Student: The target is a DUF5605 domain-containing protein from Actinomycetes, possibly just one domain of it.

Target sequence: MPDGRIDPLPSDWDAPWGGSGGVQLVYFGFNRPRFRTIVRDPADEWIVDVVDTWGMTVTRVPGVFSGSFRVELPARQFMAIRLTKVLS

Starting nanobody, numbered sequentially along the chain: QVQLVESGGGSAQPGGSLRLSCAVSGSLFSLAAMGWFRQAPGKQRELVARIYSPNDHINYADSVKGRFTISRDNGWNTVYLQSNSLKPEDSAVYYCNVRTIGPYSTRPYDYWGQGTQVTVSS

Folding the sequences together gives this model.
């Protein structure tokens, strides 16, 4: 994520976020979430990556998502979700 | 290699129905979506309907909402388009599409069928 600014998420999450060019990133810091529900315009389509910033891994959630969808998380600190718009 | 074979096209009267099928063969890696596009002479190819793996979210073109229904079999080996209340403006070549996105990519790859003609008399 170092090369661009991520536009603000339209969600009501209280986590730090940003995005640029159809990519959005939400970082959970010290929280240990088991999941997060993402709400977006149903006309937009997203691929979803779970980012472990401490372990330096990126794991693709299989499929493509739209509208309201739940992203499972491993209940560890320093996790993020990266959303990439498919049709943008 | 992945192959897509459309069937079920043909002629219909206005108000009639057709059911399109697309058989998908070969090994799909990282399936994202299956769907239908159409192209009329002199026009750009346009989305008709698309169904997304794994949650079955569906996107329809506004022009077909309430008239067309996309569905799939349990194994994602066949995608269907039930086309009801057909209008002359639905006349086009209909193309099956399968979209994949690899585990280390954010760019989709699209597979296309050869197309099946749908003709609705005026």
């Amino acid at each position: 994520m170092p090369d661009g600014r991520i536009d603000p998420l339209p969600s009501d999450w209280d986590a730090p976020w940003g995005g640029s060019g159809g990519v959005q990133l939400v970082y959970f810091g010290f929280n240990r979430p088991r999941f997060r529900t993402i709400v977006r315009d149903p006309a937009d389509e997203w691929i979803v990556d779970v980012v472990d910033t401490w372990g330096m891994t990126v794991t693709r959630v299989p499929g493509v998502f739209s509208g309201s969808f739940r992203v499972e998380l491993p209940a560890r600190q320093f996790m993020a979700i990266r959303l990439t718009k498919v049709l943008s | 290699q992945v192959q897509l074979v459309e069937s079920g096209g043909g002629s219909a009267q206005p108000g009639g129905s057709l059911r399109l099928s697309c058989a998908v063969s070969g090994s799909l890696f990282s399936l994202a979506a299956m769907g239908w596009f159409r192209q009329a002479p002199g026009k750009q190819r346009e989305l008709v309907a698309r169904i997304y793996s794994p949650n079955d979210h569906i996107n329809y073109a506004d022009s077909v909402k309430g008239r067309f229904t996309i569905s799939r079999d349990n194994g994602w080996n066949t995608v269907y388009l039930q086309s009801n209340s057909l209008k002359p403006e639905d006349s086009a070549v209909y193309y099956c599409n399968v979209r994949t996105i690899g585990p280390y990519s954010t760019r989709p790859y699209d597979y296309w069928g050869q197309g099946t003609q749908v003709t609705v008399s005026s």

All structures and effects here are computed predictions of the interface, not measurements.

What does R to K at position 50 do?

Tutor: Predicted binding is essentially unchanged. R50, in the nanobody's CDR2, has no consistent partner, whereas lysine forms a salt bridge with the target's E45. That pairing brings no net benefit, so we keep arginine.

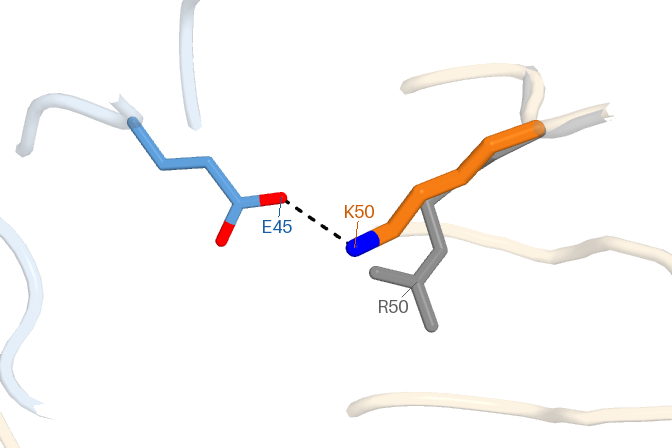
R to K at position 50 near target E45, with the old binder laid onto the new pose (old side chain gray, new orange, target blue). Each close-up shows one of several predicted models, with close polar atoms joined by dashes; some don't hold up in repeat predictions, and the text doesn't count them.

Student: What about Y to H at position 52 with P to K at position 54?

Tutor: The pair is predicted to diminish binding. In CDR2, Y52 hydrogen-bonds to target E45 and rests against E45 and V64, while P54 grazes target P62, G63 and F65. The mutant has no reliable placement. Lost ring contacts or a charge beside a nonpolar loop could be responsible.

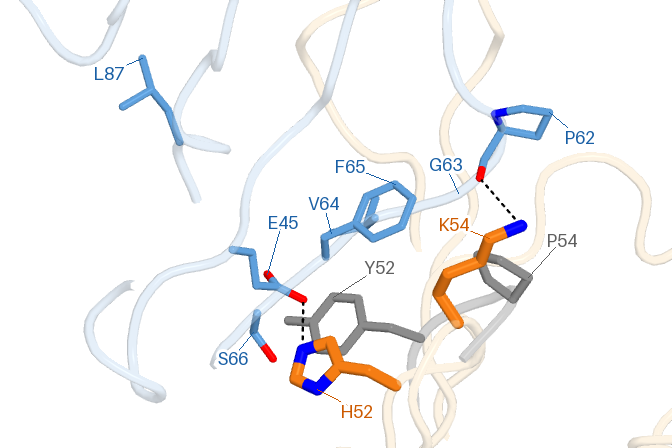
The mutations at 52 and 54, with target E45, P62 to S66 and L87.

Student: And I to Q at position 101?

Tutor: The predicted effect is negative. I101, in CDR3, sits against a hydrophobic patch of target I47, V64 and V86. With glutamine the docking becomes uncertain, plausibly because a polar amide suits that patch poorly.

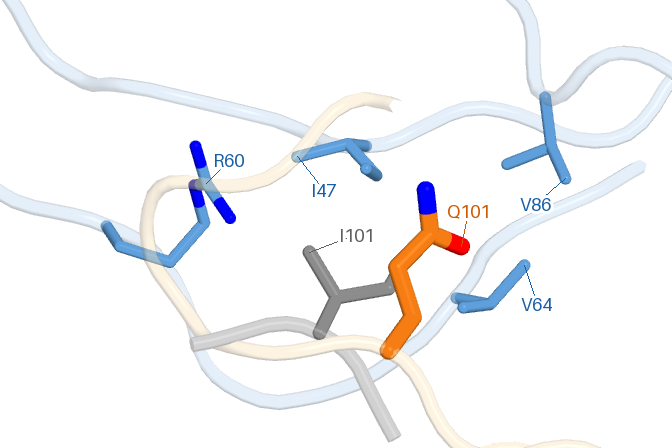
I to Q at position 101, with target I47, R60, V64 and V86.

Student: How about I to V there?

Tutor: Predicted binding holds steady. Valine, one carbon smaller, loses target V86 but keeps I47 and V64, which apparently suffices. The starting nanobody remains the working design.

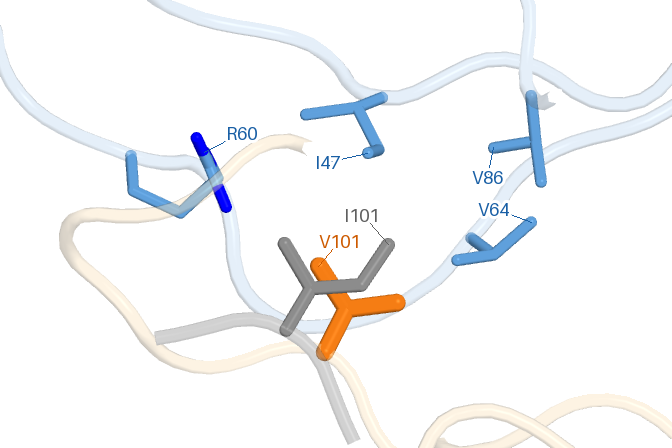
I to V at position 101, with target I47, R60, V64 and V86.

Student: What happens with P to A at position 54 alone?

Tutor: It is predicted to boost binding. Where proline only brushes the target loop, alanine settles against F65, although the binder's I101 loses target V86. Removing proline's ring may let CDR2 fit more closely. This becomes the working design.

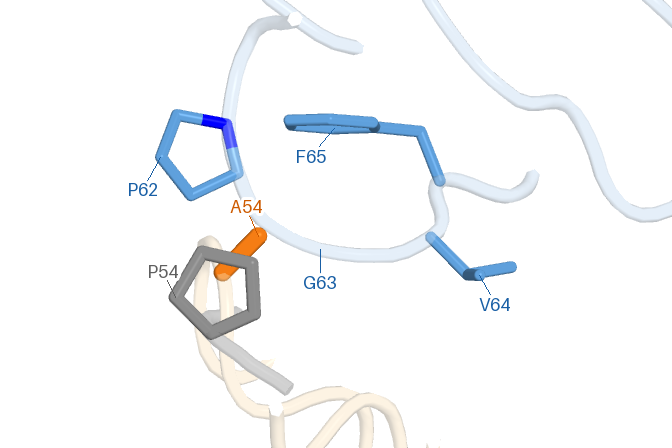
P to A at position 54, with target P62 to F65.

Student: Next, Y to E at position 52 with S to F at position 105?

Tutor: The predicted effect is strongly negative, and the mutant's position is unresolved. Y52 now lies against target E45, V64 and S66, and glutamate there might repel E45. S105, in CDR3, has a backbone hydrogen bond to target R60 that a bulky replacement could disturb. Their shares can't be separated.

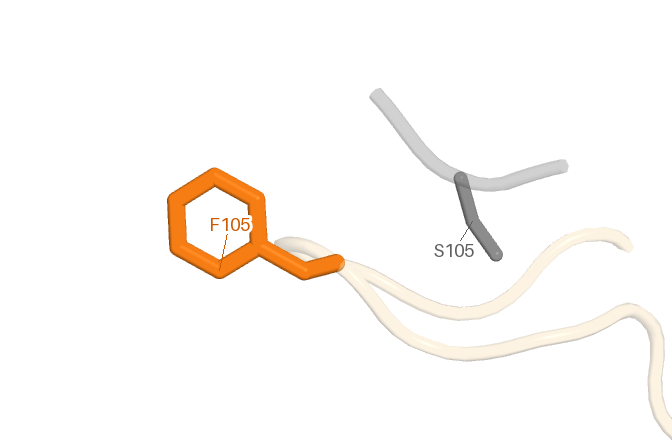
S to F at position 105, laid onto the earlier pose, with no target residue close enough to draw.

Student: And R to S at position 50 with N to Y at position 55?

Tutor: Together they are predicted to diminish binding sharply. In the working design, R50 now forms a salt bridge with target E45, which serine cannot do. N55, also in CDR2, skims target F65, S68 and F69, where tyrosine might be crowded. No trustworthy complex emerges to tell us more.

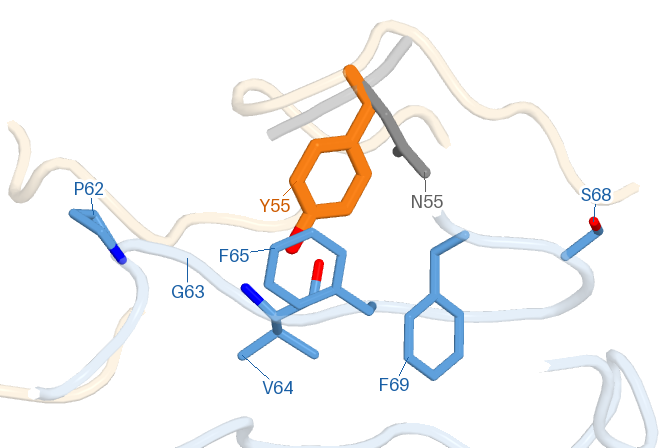
N to Y at position 55, laid onto the earlier pose, with target P62 to F65, S68 and F69.

Student: What about just R to N at position 50?

Tutor: This has a large negative predicted effect. Short, neutral asparagine hardly reaches target E45, and the salt bridge disappears. Since lysine is tolerated in the starting design, I infer that this position needs a long, positive side chain.

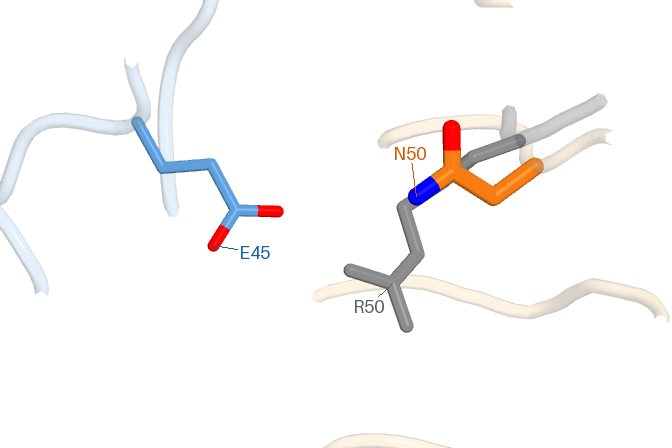
R to N at position 50, with target E45.

Student: How does P to L at position 108 fare?

Tutor: It is predicted to diminish binding greatly. Both side chains touch target V86, and the binder's P103 even gains a backbone hydrogen bond to target R60, so the contacts don't explain the drop. Perhaps proline's rigidity holds CDR3 in shape.

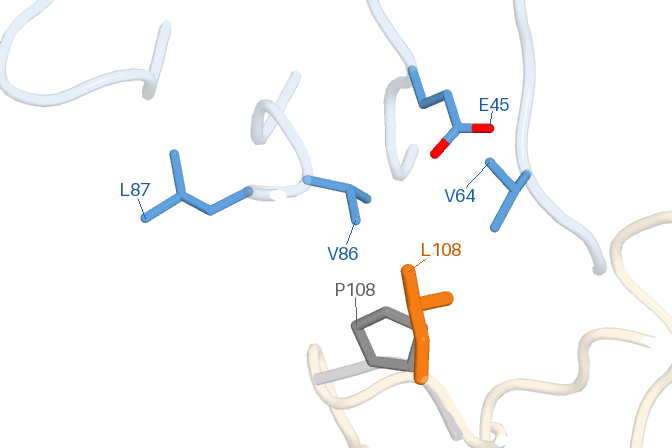
P to L at position 108, with target E45, V64, V86 and L87.

Student: And I to R at position 101?

Tutor: The predicted effect is heavily negative, with no dependable docking. A long, charged side chain replaces one nestled against target I47 and V64. Alongside glutamine and valine, this suggests that the site prefers compact hydrophobic residues.

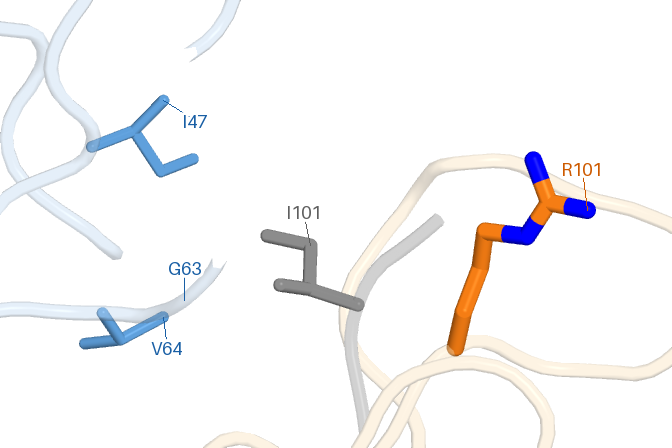
I to R at position 101, laid onto the earlier pose, with target I47, G63 and V64.

Student: What does R to M at position 99 do?

Tutor: It is predicted to diminish binding. R99, in CDR3, forms another salt bridge with target E45. Methionine touches target V64 instead, and the binder's N55 gains a hydrogen bond to the backbone of target S68, but these apparently don't repay the lost charge pair.

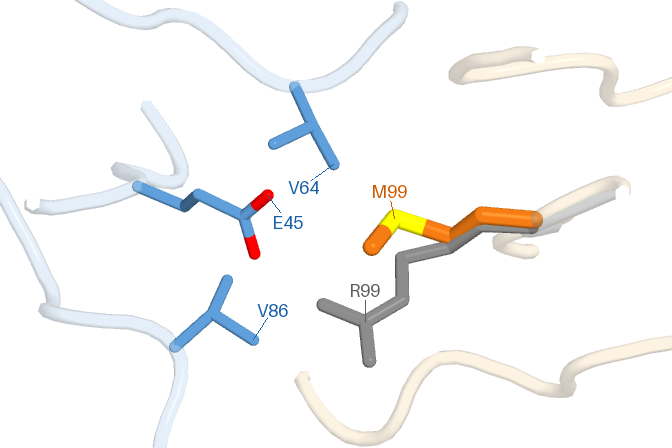
R to M at position 99, with target E45, V64 and V86.

Student: And R to Y at position 99 with Y to K at position 104?

Tutor: The predicted effect is very negative, and the binding arrangement is unclear. Tyrosine cannot keep the salt bridge to target E45. Y104, in CDR3, lightly contacts target R60, which might repel lysine. Either could contribute.

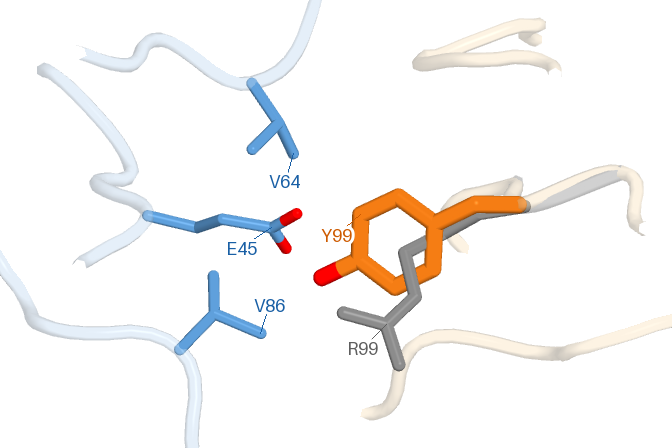
R to Y at position 99, laid onto the earlier pose, with target E45, V64 and V86.

Student: What about N to R at position 55 with I to V at position 101?

Tutor: This mutant is predicted to diminish binding severely, and it cannot be placed reliably. Valine alone is tolerated in the starting design, so suspicion falls on fitting arginine near target F65, S68 and F69. That mutation never appears alone, however.

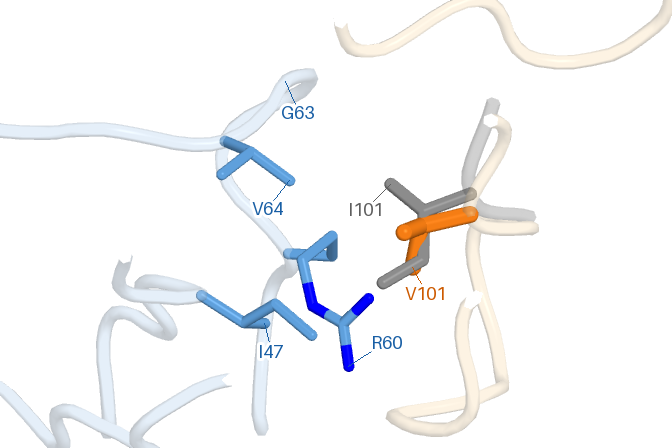
I to V at position 101, with target I47, R60, G63 and V64.

Student: And F to S at position 29 with Y to V at position 52?

Tutor: The predicted effect is positive. Position 29, in CDR1, has no lasting target contact either way. V52 gives up tyrosine's hydrogen bond but keeps target E45, V64 and S66 and adds F65. In the binder, R50 lies closer against target E45, S53 hydrogen-bonds to V64's backbone, and A54 reaches G63. Meanwhile R99 loses its salt bridge and I101 loses target V64.

A smaller residue at 52 may let CDR2 sit closer, though neither mutation can be credited alone. Both join the working design.

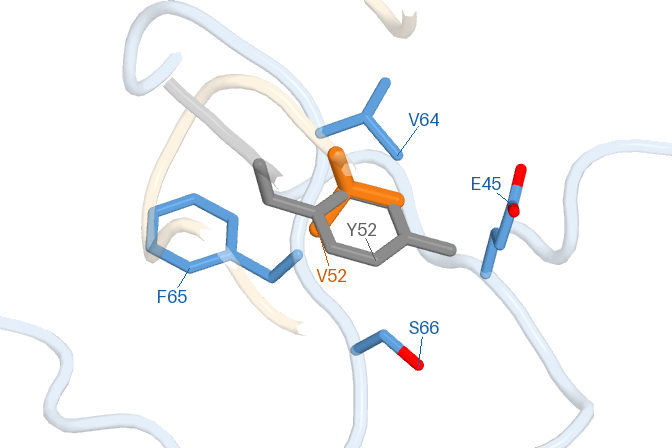
Y to V at position 52, with target E45, V64, F65 and S66.

Student: How about T to I at position 106?

Tutor: That is predicted to diminish binding. Either side chain at this CDR3 position meets target I47 and T84, so the contacts offer no clear reason. Extra hydrophobic bulk seems unhelpful here.

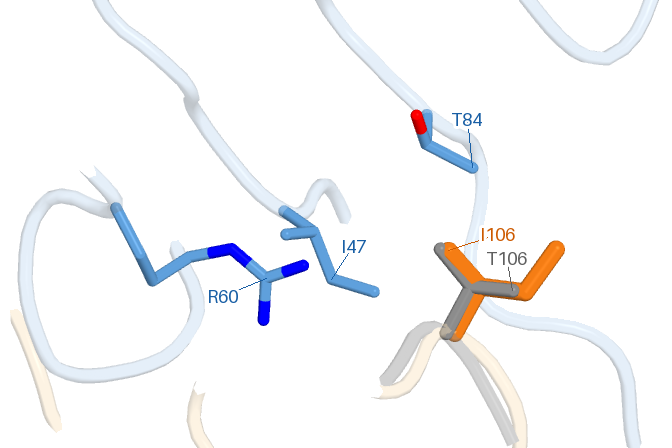
T to I at position 106, with target I47, R60 and T84.

Student: And M to V at position 34?

Tutor: It is predicted to boost binding. Neither residue at this CDR1 position keeps contact with the target, but the binder's N55 now leans on target F69. The benefit is probably indirect, perhaps through internal packing that supports the loops. The working design takes this mutation.

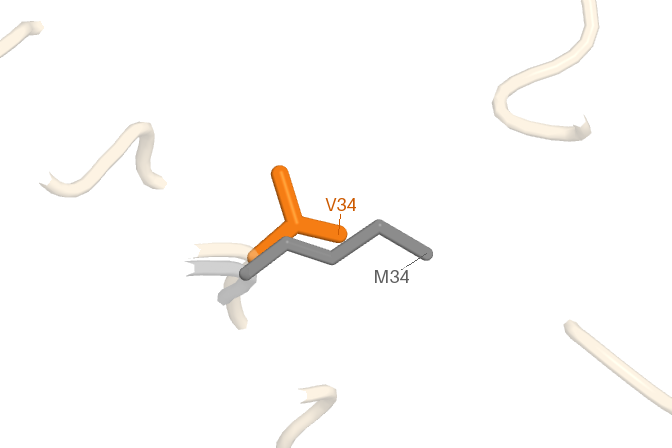
M to V at position 34, with no target residue close enough to draw.

Student: What does P to L at position 108 do in this background?

Tutor: Its predicted effect is again strongly negative. Leucine still meets target V86, but the binder's I101, which has regained that contact, loses it. This fits a role for proline in shaping CDR3, so it stays.

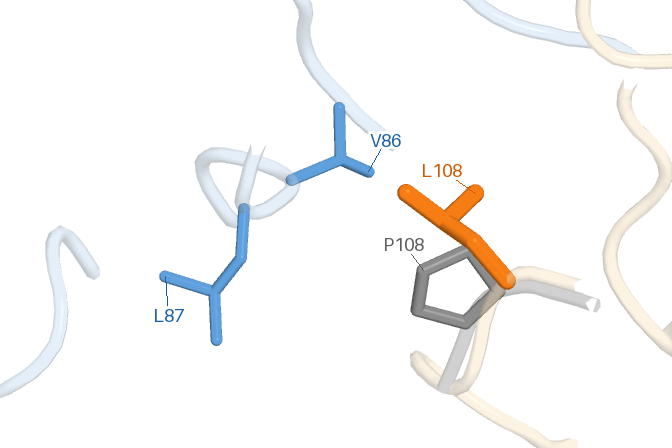
P to L at position 108, with target V86 and L87.

Student: Which design is best overall?

Tutor: The one carrying F to S at position 29, M to V at position 34, Y to V at position 52 and P to A at position 54. It is predicted to bind far better than the start, with a confidently modelled interface.

Final sequence: QVQLVESGGGSAQPGGSLRLSCAVSGSLSSLAAVGWFRQAPGKQRELVARIVSANDHINYADSVKGRFTISRDNGWNTVYLQSNSLKPEDSAVYYCNVRTIGPYSTRPYDYWGQGTQVTVSS

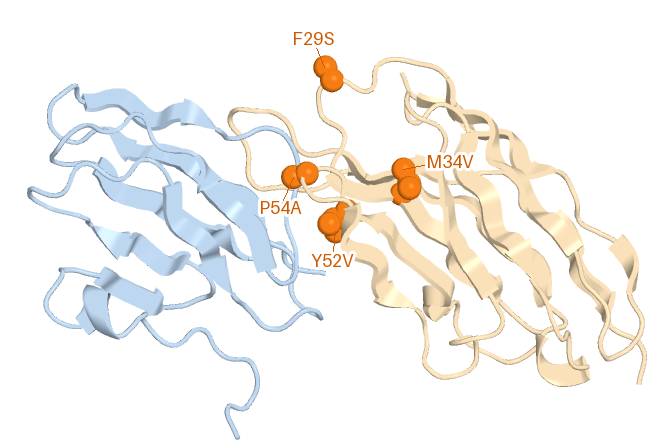
The final complex, with the target pale blue, the binder pale orange and the changed side chains as orange spheres.

Student: So what does this target want from a binder?

Tutor: The predictions favor a close-fitting CDR2 along the target's G63 to S66 loop, with small, nonpolar V52 and A54. S53, A54, N55, H57 and N59 supply hydrogen bonds, mostly to target backbone. Position 50 should be long and positive to pair with target E45. Arginine is also preferred at 99, though its salt bridge doesn't persist.

In CDR3, they favor a branched hydrophobic residue at 101 against target I47 and V86, threonine at 106 and proline at 108, with backbone hydrogen bonds from G102 and S105 to target R60. In CDR1, A32 covers target V64, and V34 seems to help indirectly.

They disfavor polar or charged residues at 101, neutral replacements at 50 and 99, isoleucine at 106 and leucine at 108. Acid at 52 and bulk at 54 or 55 also look risky, though that evidence comes only from paired mutations.